Substitutions in a minibinder against the thioesterase YigI

The target is the medium/long-chain acyl-CoA thioesterase YigI from Pseudomonadota.

Target sequence: MSVFEPRDPDWEARVRASFGRQPFMEHLGARIVHLAPGEVDLAMAHQPALTQQHGFFHAGSTASIADSAAGYAALSLYPPGTGVLTTEYKINLLNPARGDQLVARGRVIKPGRTLTICRADVFGLDDARETHVATALFSMICLEGMAD

Starting binder sequence: HSLAELSEEAKKIAAIFIALAEKFAKKHADDPEKKAAYEEAIESLKSLEGPALMDALEESYVVFVYFDGPLDEDIDDLMDDFAGAYTKEVFLNQ

Here is the predicted structure of the unmutated complex.
């Protein structure tokens, strides 16, 4: 059960609008596939432009979807008229990034007025298999006066 | 806040975090992963200065939250205020 209360009554529309305006998410072909206060899942279909030389998703594309999932999870709890900035993260790549798509599951661990700690776990999916590709921890800063 | 003021604040927070990490390392004496993480945090917080210490504070806080959260509210408030001031002075003013 989500124990987080959003500080913006329009948090869901705000997150969806911000996501829809981000050119990089469009470039990645990313979609929101789960959204709740402090919880964002993004899916990204496999495509050649996102792969490394052996056909797995590039670690950079993996990290990018993880960062956006965590960032929007944090943003979902922020007051209106604010934005989110990632200041630091650590990512551990656990298995080759294989599958028809990656799903990044972003979750707030510790909300705050200013500093939010998030986790993201990335999974490679195909019809019969789920591979845990990465786990990451993120530090997010709430920015006053910079609406997303 | 100036960078000098932030550096002095970081040293005060580091002292608090070292004591907390020592307590958590003892709590997890039979968990090698957690114990090693806290021992590494202690070493970093004792040996670093300036911007490197400020980064180590944030990294240590993440470890605390991940392994042993929730923390006392005064610890969370202290770090929340510091991270806000540090980001504003160092990251956004550039």

All structures and effects on binding described here are computed by a prediction model, not measured.

What happens when the starting binder takes D80Y and F91V, both in helix 4? The modelled interface deteriorates. Binder D80 originally forms a salt bridge with target R113 and hydrogen bonds to the backbone of T114 and L115, while binder F91 only grazes target L85. Losing the carboxylate is a plausible cause, but the candidate cannot be placed reliably and the two effects cannot be separated.

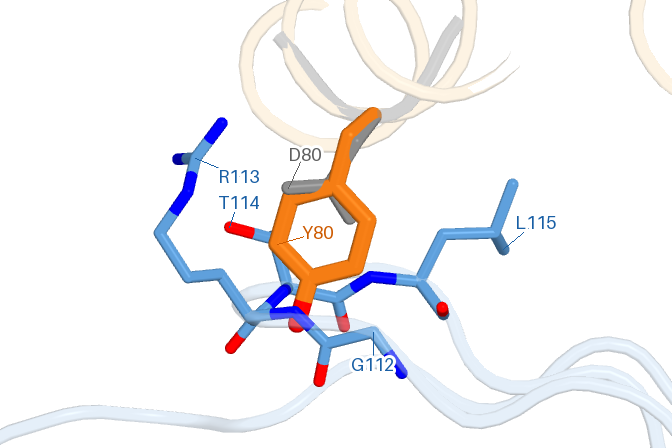
D80Y overlaid on the earlier pose near target G112, R113, T114 and L115, with the old side chain gray, the new one orange and target residues blue. Only one of the repeated predictions is pictured each time, with dashes for its possible hydrogen bonds; the text follows the consensus of the predictions, so the two can differ.

How does E58F in helix 3 fare? It scores about level with the start, which remains the running best. The glutamate hydrogen bonds to target T87 and S139 but lies near the like-charged E88. Phenylalanine gives up those bonds and rests against E88, so relief from repulsion may offset the loss.

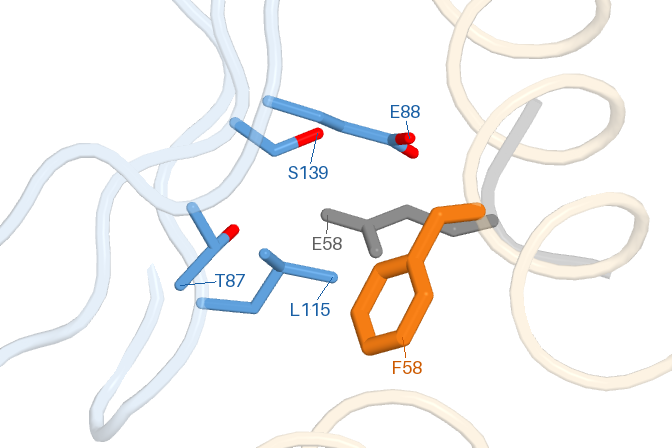
E58F beside target T87, E88, L115 and S139.

What about Y66T in helix 3 together with D80A? The calculation disfavors the pair. It removes the tyrosine that hydrogen bonds to target R119 and lies against L137, along with the aspartate that holds the target's R113 loop. Either loss could matter, and the candidate's position is too uncertain to show new contacts.

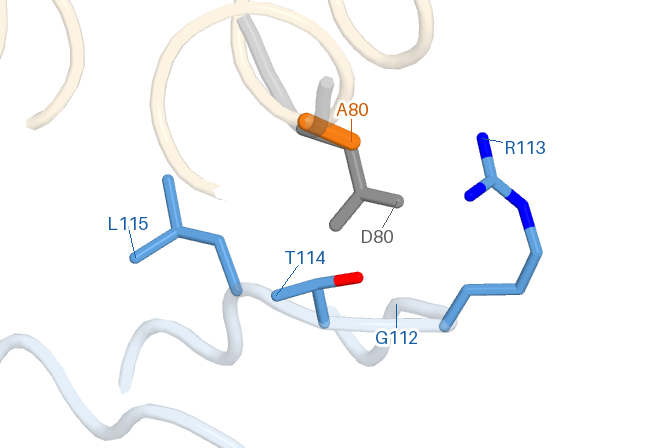
D80A overlaid on the earlier pose near target G112, R113, T114 and L115.

What does E59S do in helix 3? The modelled interface improves, and this candidate becomes the running best. A glutamate close to target E88 gives way to a serine that hydrogen bonds to it. Replacing a repelling charge with a neutral donor probably explains the gain.

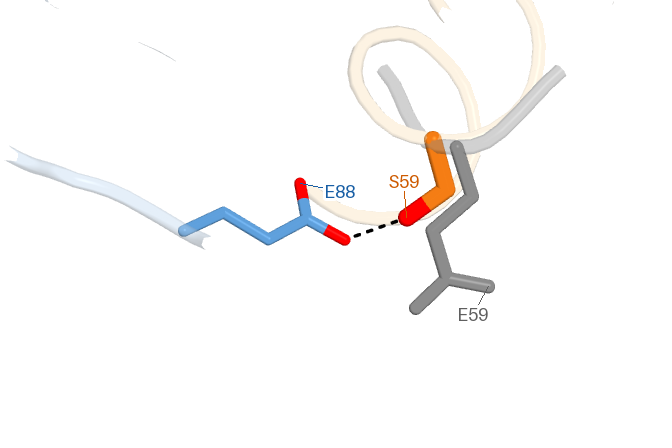
E59S next to target E88.

How does the running best respond to A83Y in helix 4? The candidate scores below it. Alanine touches target L115, and tyrosine adds packing and a hydrogen bond with target T87. However, binder E58 loses its own bond to that threonine and its packing against S139, and binder S59 loses its bond to target E88. The large ring seems to disturb its neighbors.

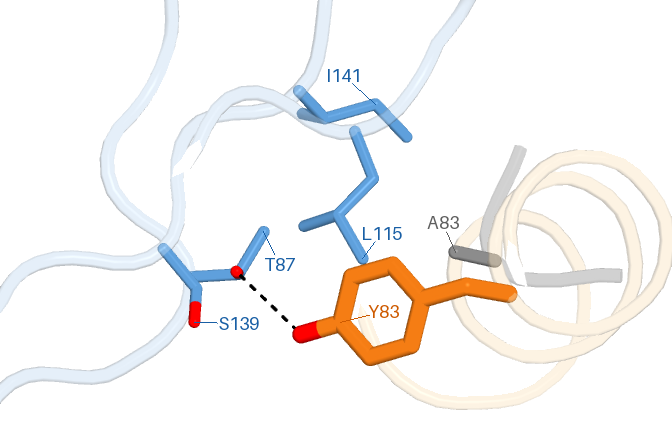
A83Y among target T87, L115, S139 and I141.

What comes of pairing E58S with V65Y in helix 3? The modelled interface deteriorates sharply, leaving no dependable placement. Serine may be too short to reach the glutamate's partners, target T87 and S139, and tyrosine may crowd the valine's site against target I109, K110 and I117. Neither can be blamed alone.

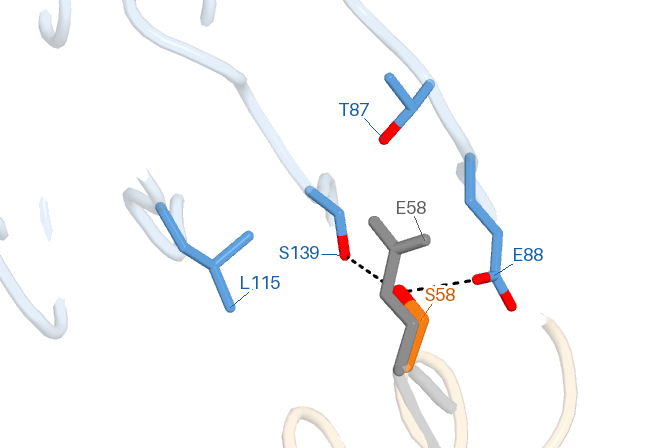
E58S with target T87, E88, L115 and S139.

And if E58F comes with V62A, a turn along the same helix? The calculation favors this candidate, and both substitutions join E59S in the running best. Binder F58 trades the glutamate's hydrogen bonds for packing against target T87, E88 and L115, while A62 keeps the valine's contacts with target I117 and L137. Binder Y66 now reaches target I109, though hydrogen bonds from binder S59 and D80 to target E88 and T114 disappear. The smaller alanine may let the ring settle, but E58F alone was tried before E59S, so the credit cannot be cleanly divided.

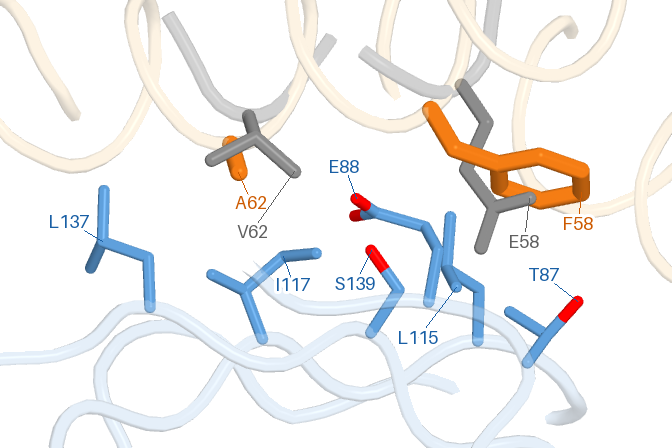
E58F and V62A facing target T87, E88, L115, I117, L137 and S139.

Where do Y61V in helix 3 and Y86N in helix 4 lead? The candidate scores far below the running best, and its binding arrangement is uncertain. Binder Y61 had covered target L115 and I117, whereas Y86 only brushed target T87. That makes lost hydrophobic cover at position 61 the likelier cause, though it is not isolated.

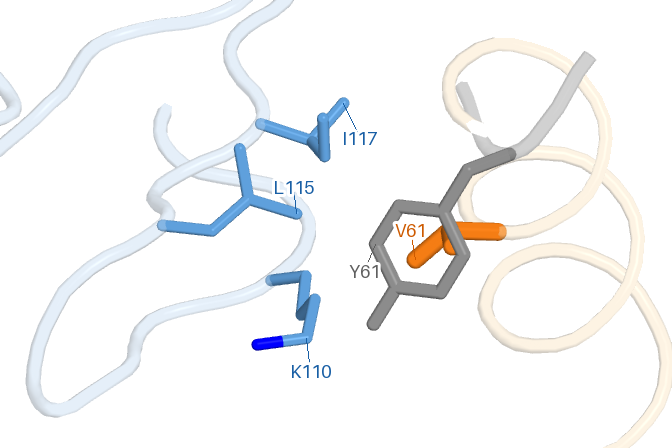
Y61V near target K110, L115 and I117.

What is the effect of A62M? It is disfavored by the calculation. Methionine retains target I117 and L137 and extends to E88, F138 and S139, but binder F58 parts from target E88 and binder Y66 from target I109. Extra bulk here may keep helix 3 from seating closely.

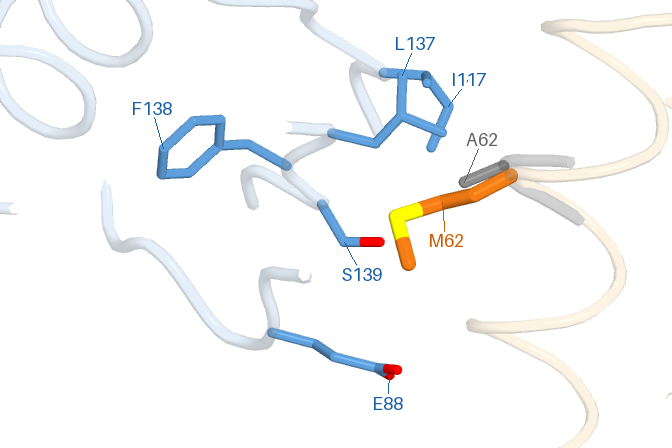
A62M against target E88, I117, L137, F138 and S139.

How does T87Y in the binder's helix 4 compare? The modelled interface is about as good as before, so threonine stays. Tyrosine keeps the contact with target I141 and adds a hydrogen bond to the target's own T87, while binder F58 loses touch with target E88. The contacts do not clearly explain why the additions bring no benefit.

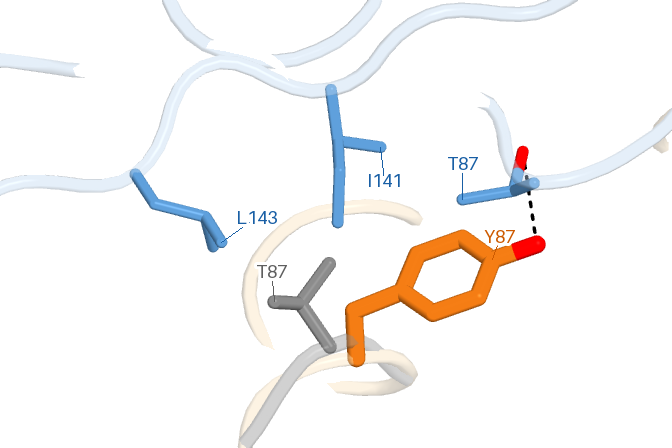
Binder T87Y beside target T87, I141 and L143.

What follows from Y61I combined with Y66A? The calculation strongly disfavors them. Binder I61 still touches target L115 but misses I117. Binder A66 keeps only target L137, giving up I109 and both the packing and the hydrogen bond with R119. The shorter side chains apparently cannot span the target's strands as the tyrosines do, although their separate shares are unknown.

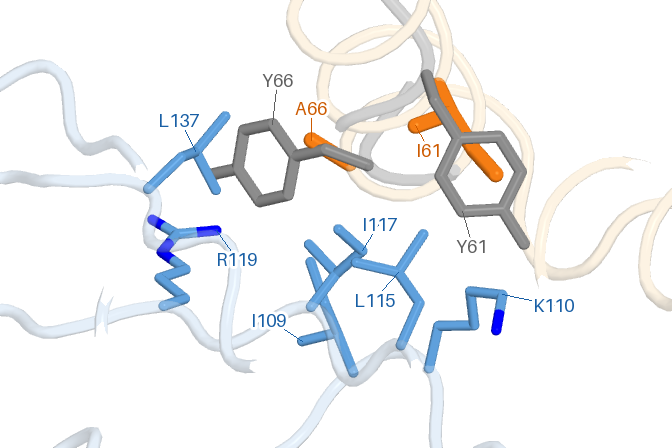
Y66A and Y61I with target I109, K110, L115, I117, R119 and L137.

What does A83V do to the running best? The modelled interface deteriorates greatly. Alanine sits against target L115, and with valine the model finds no trustworthy placement. A branched side chain may not fit this space, and valine is also less suited to a helix.

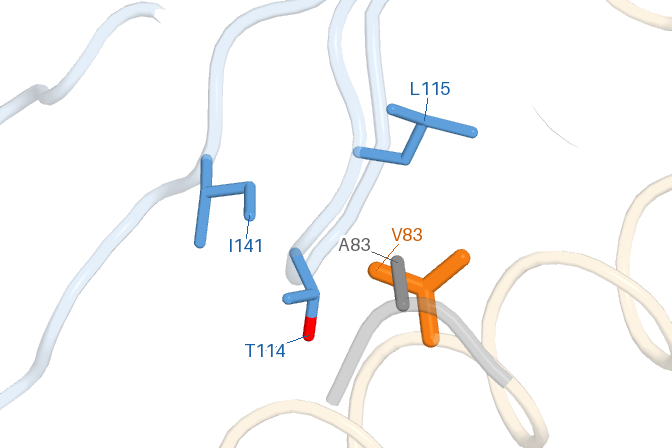
A83V near target T114, L115 and I141.

How does A62W turn out? It scores below the running best. Beyond the alanine's contacts, tryptophan reaches target E88, Y89, K90 and F138 and hydrogen bonds to S139. Meanwhile binder Y66 comes away from target I109 and L137, and binder M79 from target L115. As with methionine, local gains appear to cost packing elsewhere.

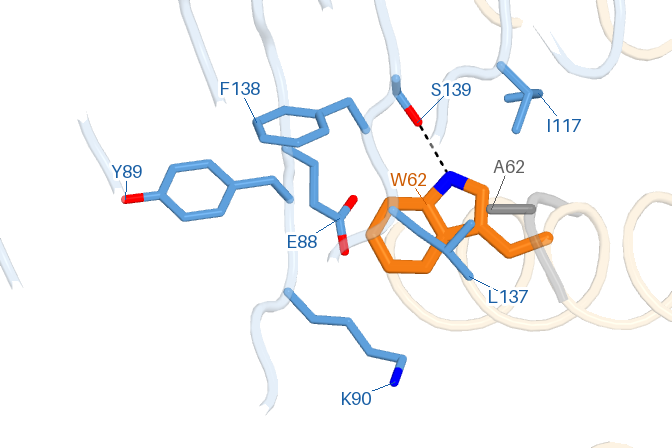
A62W among target E88, Y89, K90, I117, L137, F138 and S139.

What happens with M79I in helix 4? The modelled interface improves greatly, and the substitution is carried forward. Both side chains lie against target L115, so the visible differences are elsewhere. Binder E40 gains a salt bridge with target K90, binder Y61 meets target K110, and binder Y86 hydrogen bonds to target T87, while binder D80 loses packing with target T114. The shorter, less flexible isoleucine may let the whole binder seat better.

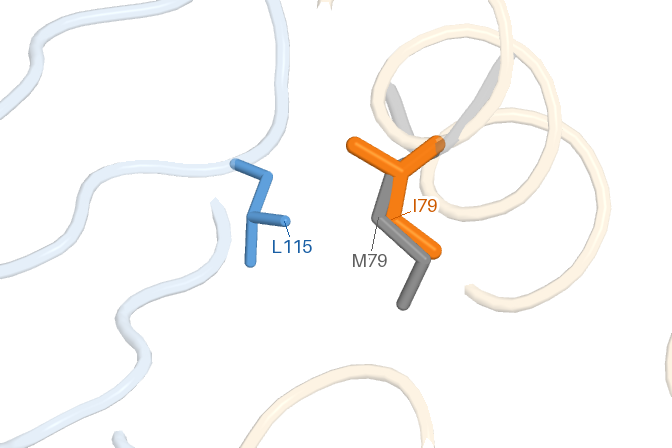
M79I against target L115.

And A83M, a turn further along helix 4? This candidate scores far below the running best and cannot be positioned with confidence. The alanine by now rests against target T114. Together with the tyrosine and valine results, this suggests little room for anything beyond a methyl group.

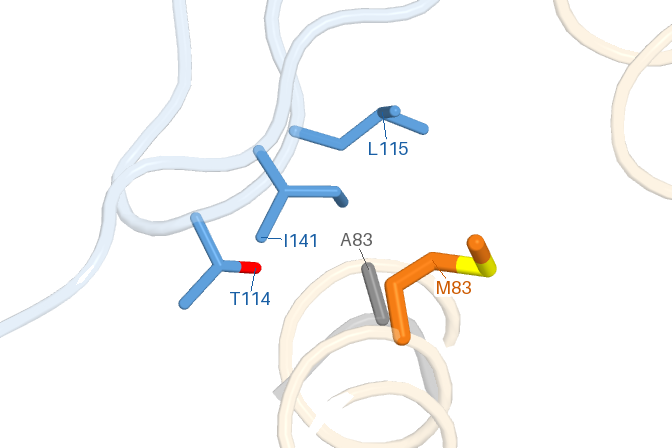
A83M near target T114, L115 and I141.

What does D55I in helix 3 bring? It is favored by the calculation and is kept. Isoleucine touches target E88 as aspartate did, but without a negative charge, which plausibly eases repulsion. Binder S59 and F91 gain packing with target E88 and I141 respectively, while binder F58 leaves E88 and binder Y86 loses its bond to target T87.

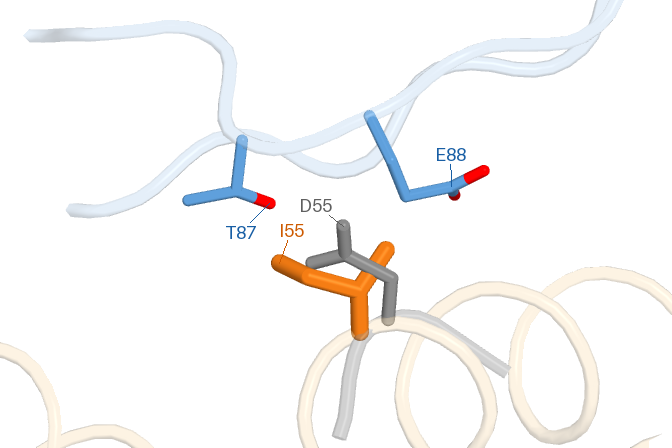
D55I beside target T87 and E88.

The best design overall carries D55I, E58F, E59S, V62A and M79I. It scores far above the start, and its interface is predicted with confidence.

Final binder sequence: HSLAELSEEAKKIAAIFIALAEKFAKKHADDPEKKAAYEEAIESLKSLEGPALMIALFSSYAVFVYFDGPLDEDIDDLIDDFAGAYTKEVFLNQ

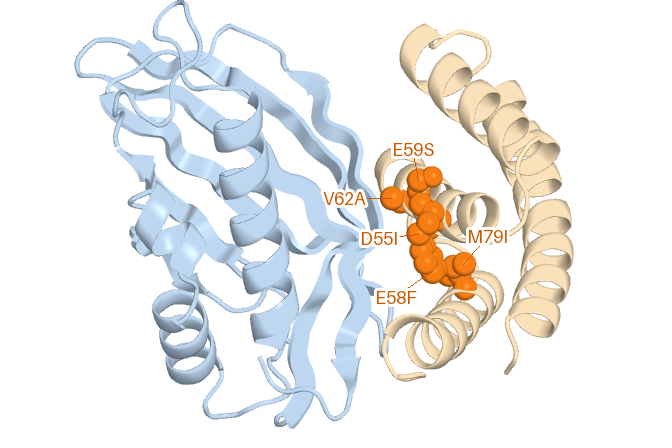
The final complex, with the target pale blue, the binder pale orange and side chains that differ from the start as orange spheres.

What, then, does YigI want from a binder? The predictions favor hydrophobic cover from helices 3 and 4 over the target's strand residues I109, L115, I117 and L137. On the binder, this comes from aromatic F58, Y61 and Y66 and compact V65 and I79, with isoleucine at 79 giving the clearest gain. Near target E88, they favor uncharged binder residues such as I55 and S59 over acids. Acids belong instead where the target offers positive charges or backbone donors: binder E40 at target K90, binder D76 at target K110, and binder D80 at the backbone of target R113 to L115. Binder position 87 accepts threonine or tyrosine.

The predictions also favor alanine at binder positions 62 and 83. They argue against adding bulk there, even when it makes new contacts, and, on the evidence of paired substitutions only, against giving up binder Y61, Y66 or D80.